# A nanobody on the helix and strand of a YciI protein

The surface this nanobody covered was a helical stretch and a neighbouring strand of a YciI family protein from Frateuria, a patch of small hydrophobic side chains mixed with acids and arginines. Every effect described here rests on how a structure prediction model scored the interface, so structures and outcomes alike were computed, not measured.

The target: MSDPGLPHVLVVYEPAEGYPRGTPAQVAEALAAMPAMALHMARLGEAAARGDVLLGGPVSAIGDGLPRGGMVVFRGREAADVVAFVEDDPVVREGIERARVYRFAPAPGMHGSVDAS

The starting nanobody: DVQLVESGGGLVQAGGSLRVSCAASGRTSGLKIMGWFRQAPGKEREFVAAIGLRVIITYYADSVKGRFTISRDSAKNTVYLQMNSLKPEDTAVYYCAADIRVDEIDDGLEVTAKYWGQGTQVTVSS

Co-folded model of the target and the binder:
Amino acid sequence: MSDPGLPHVLVVYEPAEGYPRGTPAQVAEALAAMPAMALHMARLGEAAARGDVLLGGPVSAIGDGLPRGGMVVFRGREAADVVAFVEDDPVVREGIERARVYRFAPAPGMHGSVDAS
Amino acid sequence: DVQLVESGGGLVQAGGSLRVSCAASGRTSGLKIMGWFRQAPGKEREFVAAIGLRVIITYYADSVKGRFTISRDSAKNTVYLQMNSLKPEDTAVYYCAADIRVDEIDDGLEVTAKYWGQGTQVTVSS
Repeated sequence: MSDPGLPHVLVVYEPAEGYPRGTPAQVAEALAAMPAMALHMARLGEAAARGDVLLGGPVSAIGDGLPRGGMVVFRGREAADVVAFVEDDPVVREGIERARVYRFAPAPGMHGSVDAS
Repeated sequence: DVQLVESGGGLVQAGGSLRVSCAASGRTSGLKIMGWFRQAPGKEREFVAAIGLRVIITYYADSVKGRFTISRDSAKNTVYLQMNSLKPEDTAVYYCAADIRVDEIDDGLEVTAKYWGQGTQVTVSS
């Protein structure tokens, strides 16, 4: 009997001590210029291309739009593989962002898809 | 070429507290998860706790949940195990471990590790 387990893992990235400061525009510009951020985005893009990502993207503050990190829901991967993947992330290793990792279990009837990003 | 050095073991009365620490040295840049196992006389080594060096994640064996707390310092090459409400059954050699992988399975956790320390004795008297 197959286990219906939920192979989804939520990763939340949030600002750490190395995160740029300033106005929303200044922070966005600084992030766009960081090599670690470019590598972070490339790593996530590769994971998405492999089919490992259900949903993800940057987040910003309601009100002023200040960039505040992002989130990614991984699918079809063991949690240990996702933890290892995130531990190697340049933004995490360099202390620009910190990451929290959770097992994600969709509630009954609350399963959907993102038709537009 | 990773060395793990434990410290802080000793003798403590039941109900007491003790903190053990582990420092990693050598080729540490690839380490991700560190933690603790323990082995009581005549028993197999068992998992105790693990923590991500950079990712905010911790794992605990059921037998220690609520009593033990694993933590790391900001340098990320040292981990600590705070052991509270100690019981005689916690008596064991405590081993630091690194390059840990924690997999969830039907009946709990399957935990492996690549690097091991020499161990530090913790003795809890009744």

Numbering runs sequentially along each chain, without an antibody scheme. All substitutions were in the binder, and each mutant was compared with the reference, the best design up to that point.

## S29->R and Y59->L

The first mutant, S29->R with Y59->L, scored far below the reference. Binder S29 had made a backbone hydrogen bond to target R93, and Y59 had grazed target V83. Arginine might have repelled R93, but the model could not place this mutant reliably.

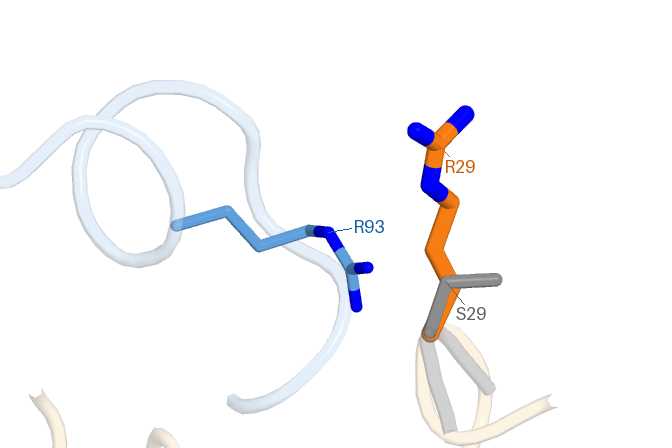
S29->R near target R93, overlaid on the earlier pose, with the old side chain gray, the new one orange and target residues blue. Here and below, any dashes link polar atoms that lie close in one sampled model; only those that persist from model to model count as bonds in the text.

## R54->K and Y59->N

Pairing R54->K with Y59->N also scored far below the reference. Binder R54 had formed a salt bridge and hydrogen bonds with target E87 while resting against V92 and R93. Lysine keeps the charge but lacks arginine's flat, multi-donor tip. No dependable pose emerged, and either substitution could have been responsible.

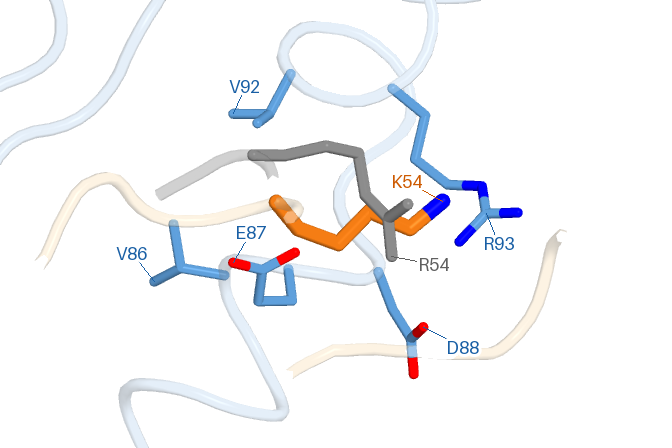
R54->K on the earlier pose, with target E87, V92 and R93.

## K32->H and E104->D

With K32->H and E104->D, the mutant scored above the reference and replaced it. Binder K32 had formed a salt bridge with target D88. Histidine hydrogen-bonded to D88 and lay against it, still touching A84 and E87. Binder D104 kept the salt bridge to target R103 and added packing. Shorter side chains may have fitted more snugly, though neither was tested alone.

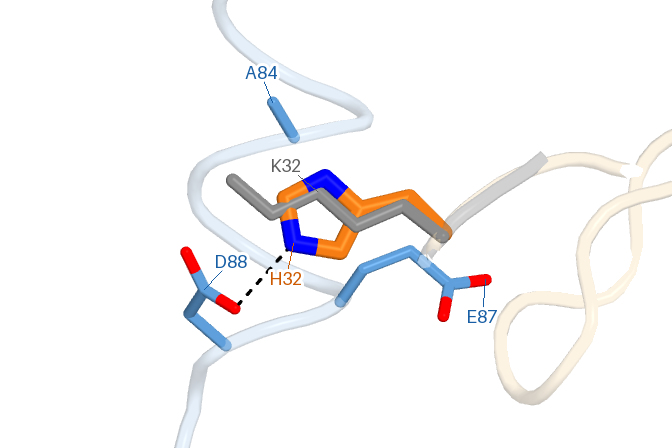
K32->H beside target A84, E87 and D88.

## Y59->K

On its own, Y59->K scored far below the reference. The pose became uncertain, a result that the binder tyrosine's faint contact with target V83 did not explain. Since all three replacements fared badly, the ring may have supported the nanobody's own structure.

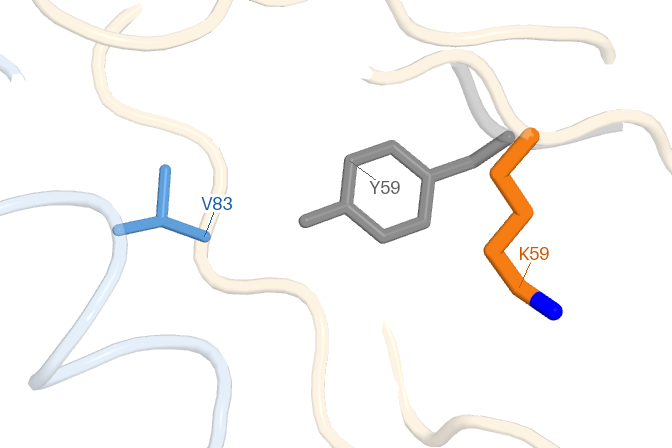
Y59->K near target V83.

## I33->W and L53->D

Next came I33->W with L53->D, which scored far below the reference. Binder I33 had rested on target V83, and the L53 backbone had hydrogen-bonded to target E87. With no reliable pose, crowding by tryptophan and repulsion between the two acids remained guesses.

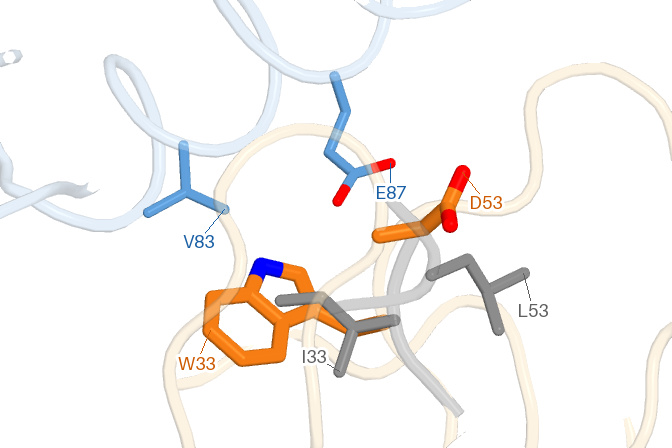
I33->W and L53->D on the earlier pose, with target V83 and E87.

## H32->R and D104->E

Combining H32->R and D104->E put the score far below the reference. The model no longer settled on a pose to compare with the binder's earlier contacts at target D88 and R103. Glutamate had been tolerated in the starting design, so suspicion fell on the bulky arginine.

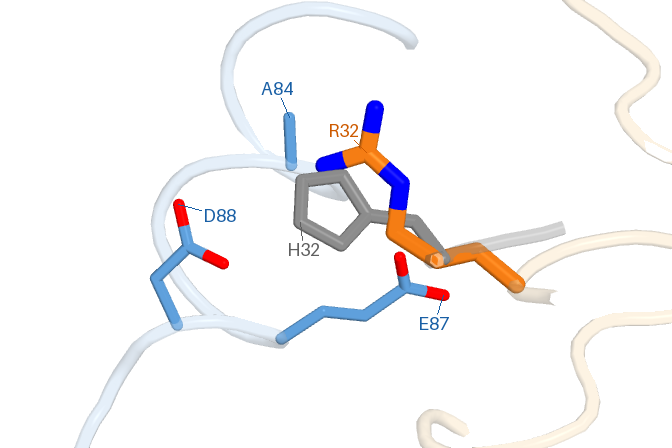
H32->R beside target A84, E87 and D88.

## I56->D

The single substitution I56->D scored below the reference. Binder I56 had lain along the target strand at R98, A99 and R100. Aspartate kept the backbone hydrogen bond to A99 and gained a salt bridge to R100, but packed only against R100. Apparently the new charge pair did not repay the lost hydrophobic contact.

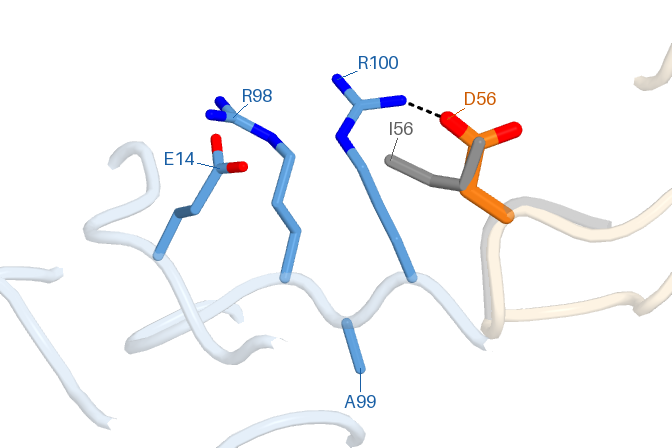
I56->D against target R98, A99 and R100.

## H32->K and R54->F

The mutant carrying H32->K and R54->F scored far below the reference. It could not be docked with confidence. Lysine merely restored the binder's starting residue, so phenylalanine, unable to form a salt bridge with target E87, was the likelier cause.

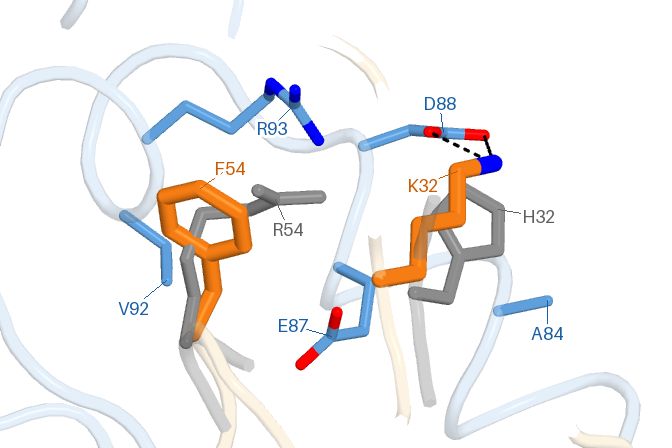
R54->F and H32->K, with target E87, D88 and R93.

## R54->L and D104->N

Together, R54->L and D104->N scored far below the reference. Each removed a binder charge that had been paired across the interface, with target E87 and R103 respectively. The placement was unreliable, and the two losses could not be separated.

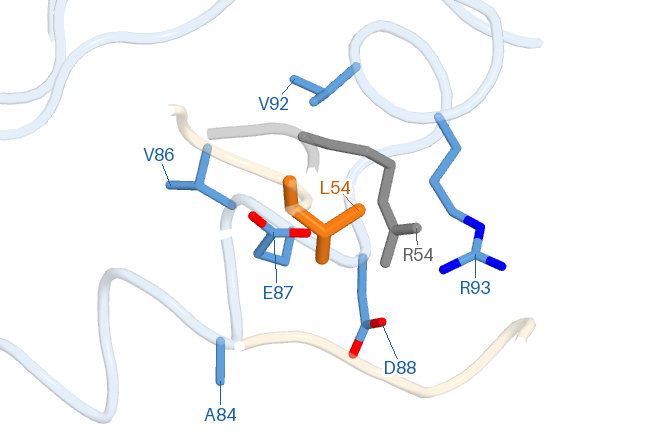
R54->L on the earlier pose, with target E87, V92 and R93.

## D99->G and D103->N

The pair D99->G and D103->N scored above the reference, and both were carried forward. Binder D103 had sat near target E78, acid against acid. Asparagine instead packed against E78 and hydrogen-bonded to it and to the backbone of A79 and A80, while binder R54 gained packing on target E87. Relieving the repulsion was a plausible explanation. Binder position 99 had no steady target contact before or after, but an effect on loop shape remained possible.

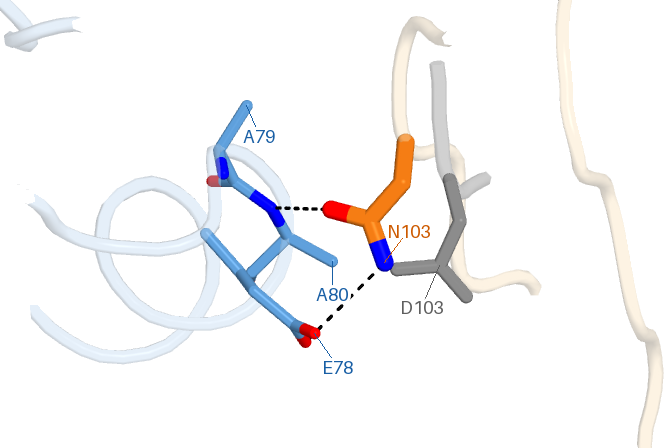
D103->N beside target E78, A79 and A80.

## G52->N and D104->S

For G52->N with D104->S, the score fell far below the reference. Binder G52 had only brushed target E87, perhaps leaving little room for a side chain, and serine could not keep the salt bridge to target R103. No trustworthy pose was available to check either idea.

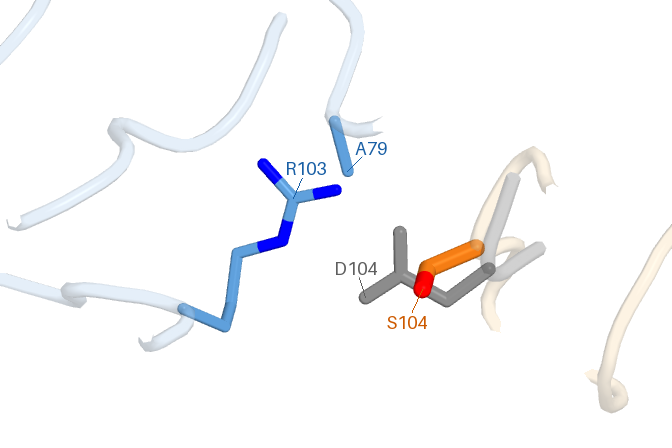
D104->S on the earlier pose, with target A79 and R103.

## S29->Y and V55->H

Introducing S29->Y and V55->H gave a score far below the reference. Binder S29 had bonded to target R93, and V55 had nestled against target V86, E87 and V101. A larger, polar ring may have suited that mostly hydrophobic spot poorly, though the mutant's position was left uncertain.

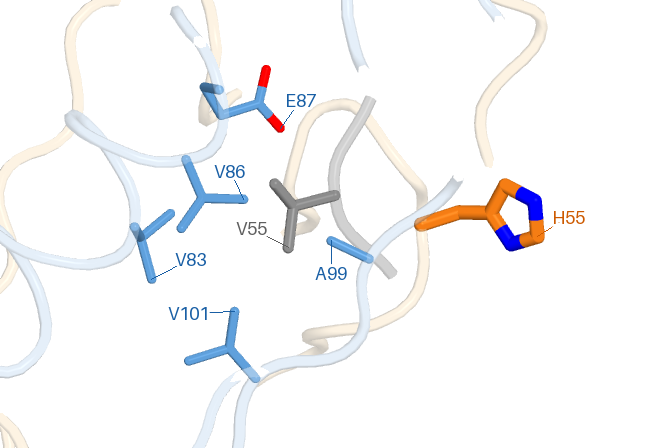
V55->H on the earlier pose, with target V86, E87 and V101.

## I56->D and N103->D

With I56->D and N103->D, the mutant scored below the reference. Binder D56 again gained a salt bridge to target R100 and lost packing on R98. Binder D103 gave up the asparagine's hydrogen bonds and faced the like charge of target E78. Because I56->D had already cost something alone, the share due to N103->D was unclear.

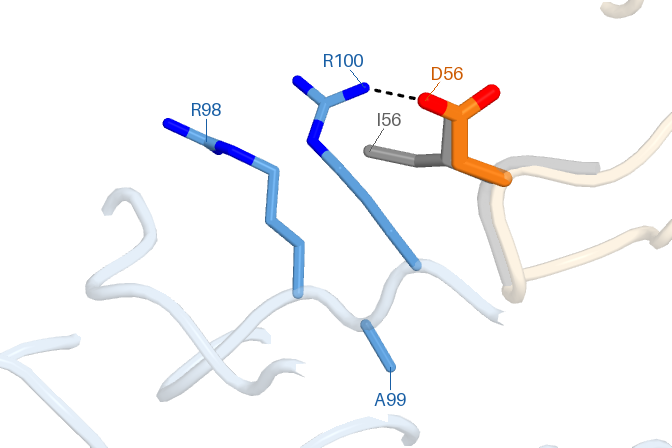
I56->D along target R98, A99 and R100.

## S29->P and L53->A

S29->P combined with L53->A scored far below the reference. Both binder residues had used their backbones to reach the target, at R93 and E87. Proline restricts the backbone and alanine removes bulk, so either might have reshaped a loop, but no firm pose was predicted.

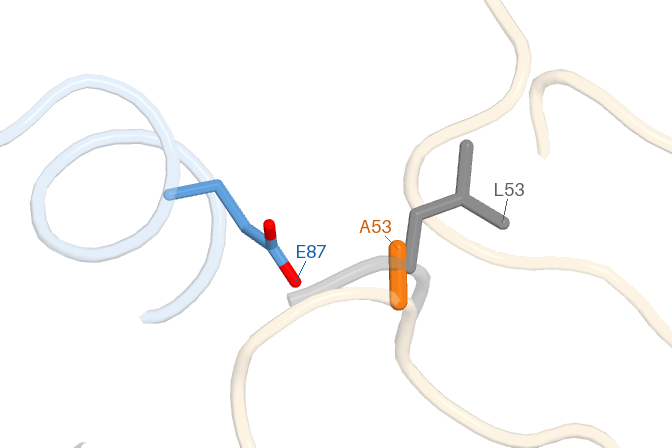
L53->A near target E87.

## I33->V

Trimming one carbon with I33->V scored above the reference, and this mutant took its place. Binder I33 had packed against target V83, whereas valine hardly reached it. The contacts did not explain the gain, although a smaller side chain may have eased crowding.

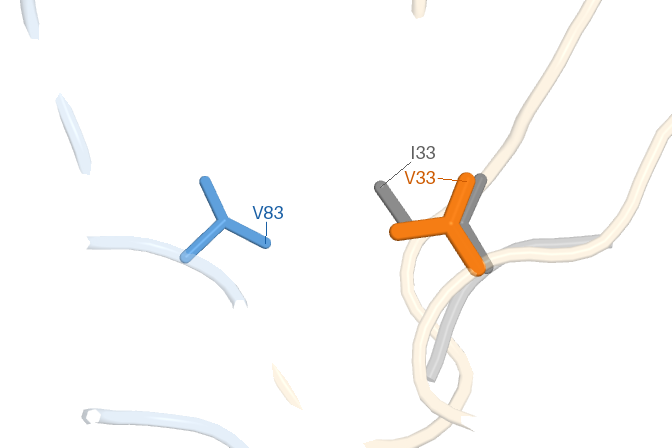
I33->V beside target V83.

## L53->H and R101->W

The mutant with L53->H and R101->W scored far below the reference. Binder R101 had formed salt bridges with target E78 and D81 and rested on A80. Tryptophan could supply neither bridge, but histidine might also have disturbed the loop at target E87, and no convincing pose was found.

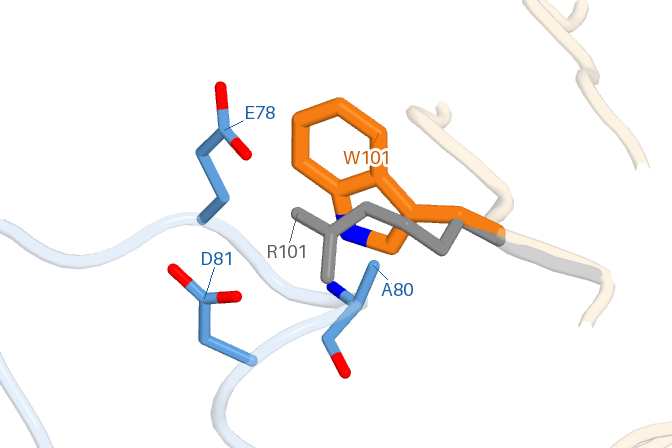
R101->W on the earlier pose, with target E78, A80 and D81.

## S29->Y and D104->E

S29->Y alongside D104->E scored below the reference. Binder Y29 packed against target R93 but lost the backbone hydrogen bond, while binder E104 kept both packing and salt bridge at target R103. The lost bond may have mattered, though the substitutions were not separated.

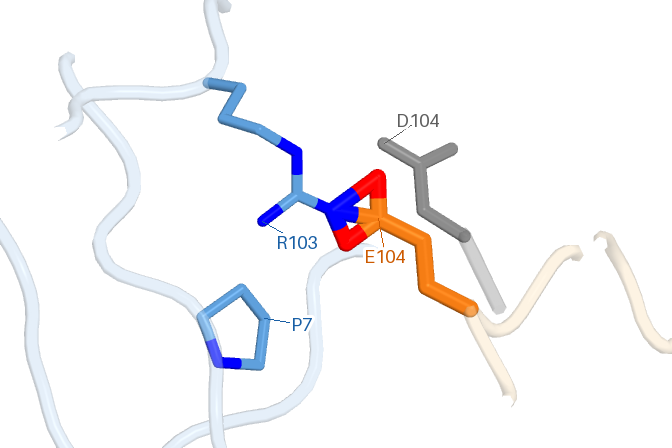
D104->E with target P7 and R103.

## The design with K32->H, I33->V, D99->G, D103->N and E104->D

The best design carried these five substitutions and scored far above the starting nanobody, with moderate confidence in its predicted interface.

Its sequence: DVQLVESGGGLVQAGGSLRVSCAASGRTSGLHVMGWFRQAPGKEREFVAAIGLRVIITYYADSVKGRFTISRDSAKNTVYLQMNSLKPEDTAVYYCAAGIRVNDIDDGLEVTAKYWGQGTQVTVSS

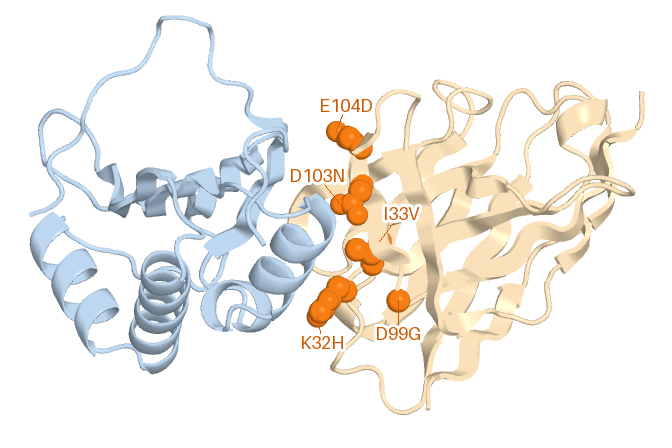
The final complex, with the target pale blue, the binder pale orange and the changed side chains as orange spheres.

## What the predictions favored on this target

Target E87 was the hub, held by the backbone of binder residues 53 to 55 and by the R54 side chain. The predictions favored arginine at binder position 54, followed by hydrophobic residues: V55 against target V86 and V101, and I56 along the strand. On the helix, they favored histidine at binder position 32, facing target D88, and the smaller valine at 33.

In the binder's CDR3, the preferred pattern was arginine at 101 for target E78 and D81, a neutral hydrogen-bonding amide at 103 beside target E78, and an acid at 104 for target R103. Binder S29 supplied a backbone bond to target R93.

The clearest things to avoid, each tested alone, were an acid at binder position 56 and lysine in place of Y59. Paired substitutions also argued, less directly, against replacing binder S29, L53 or R54, enlarging positions 33, 52 or 55, removing the charge at 101 or 104, and setting an acid beside target E78.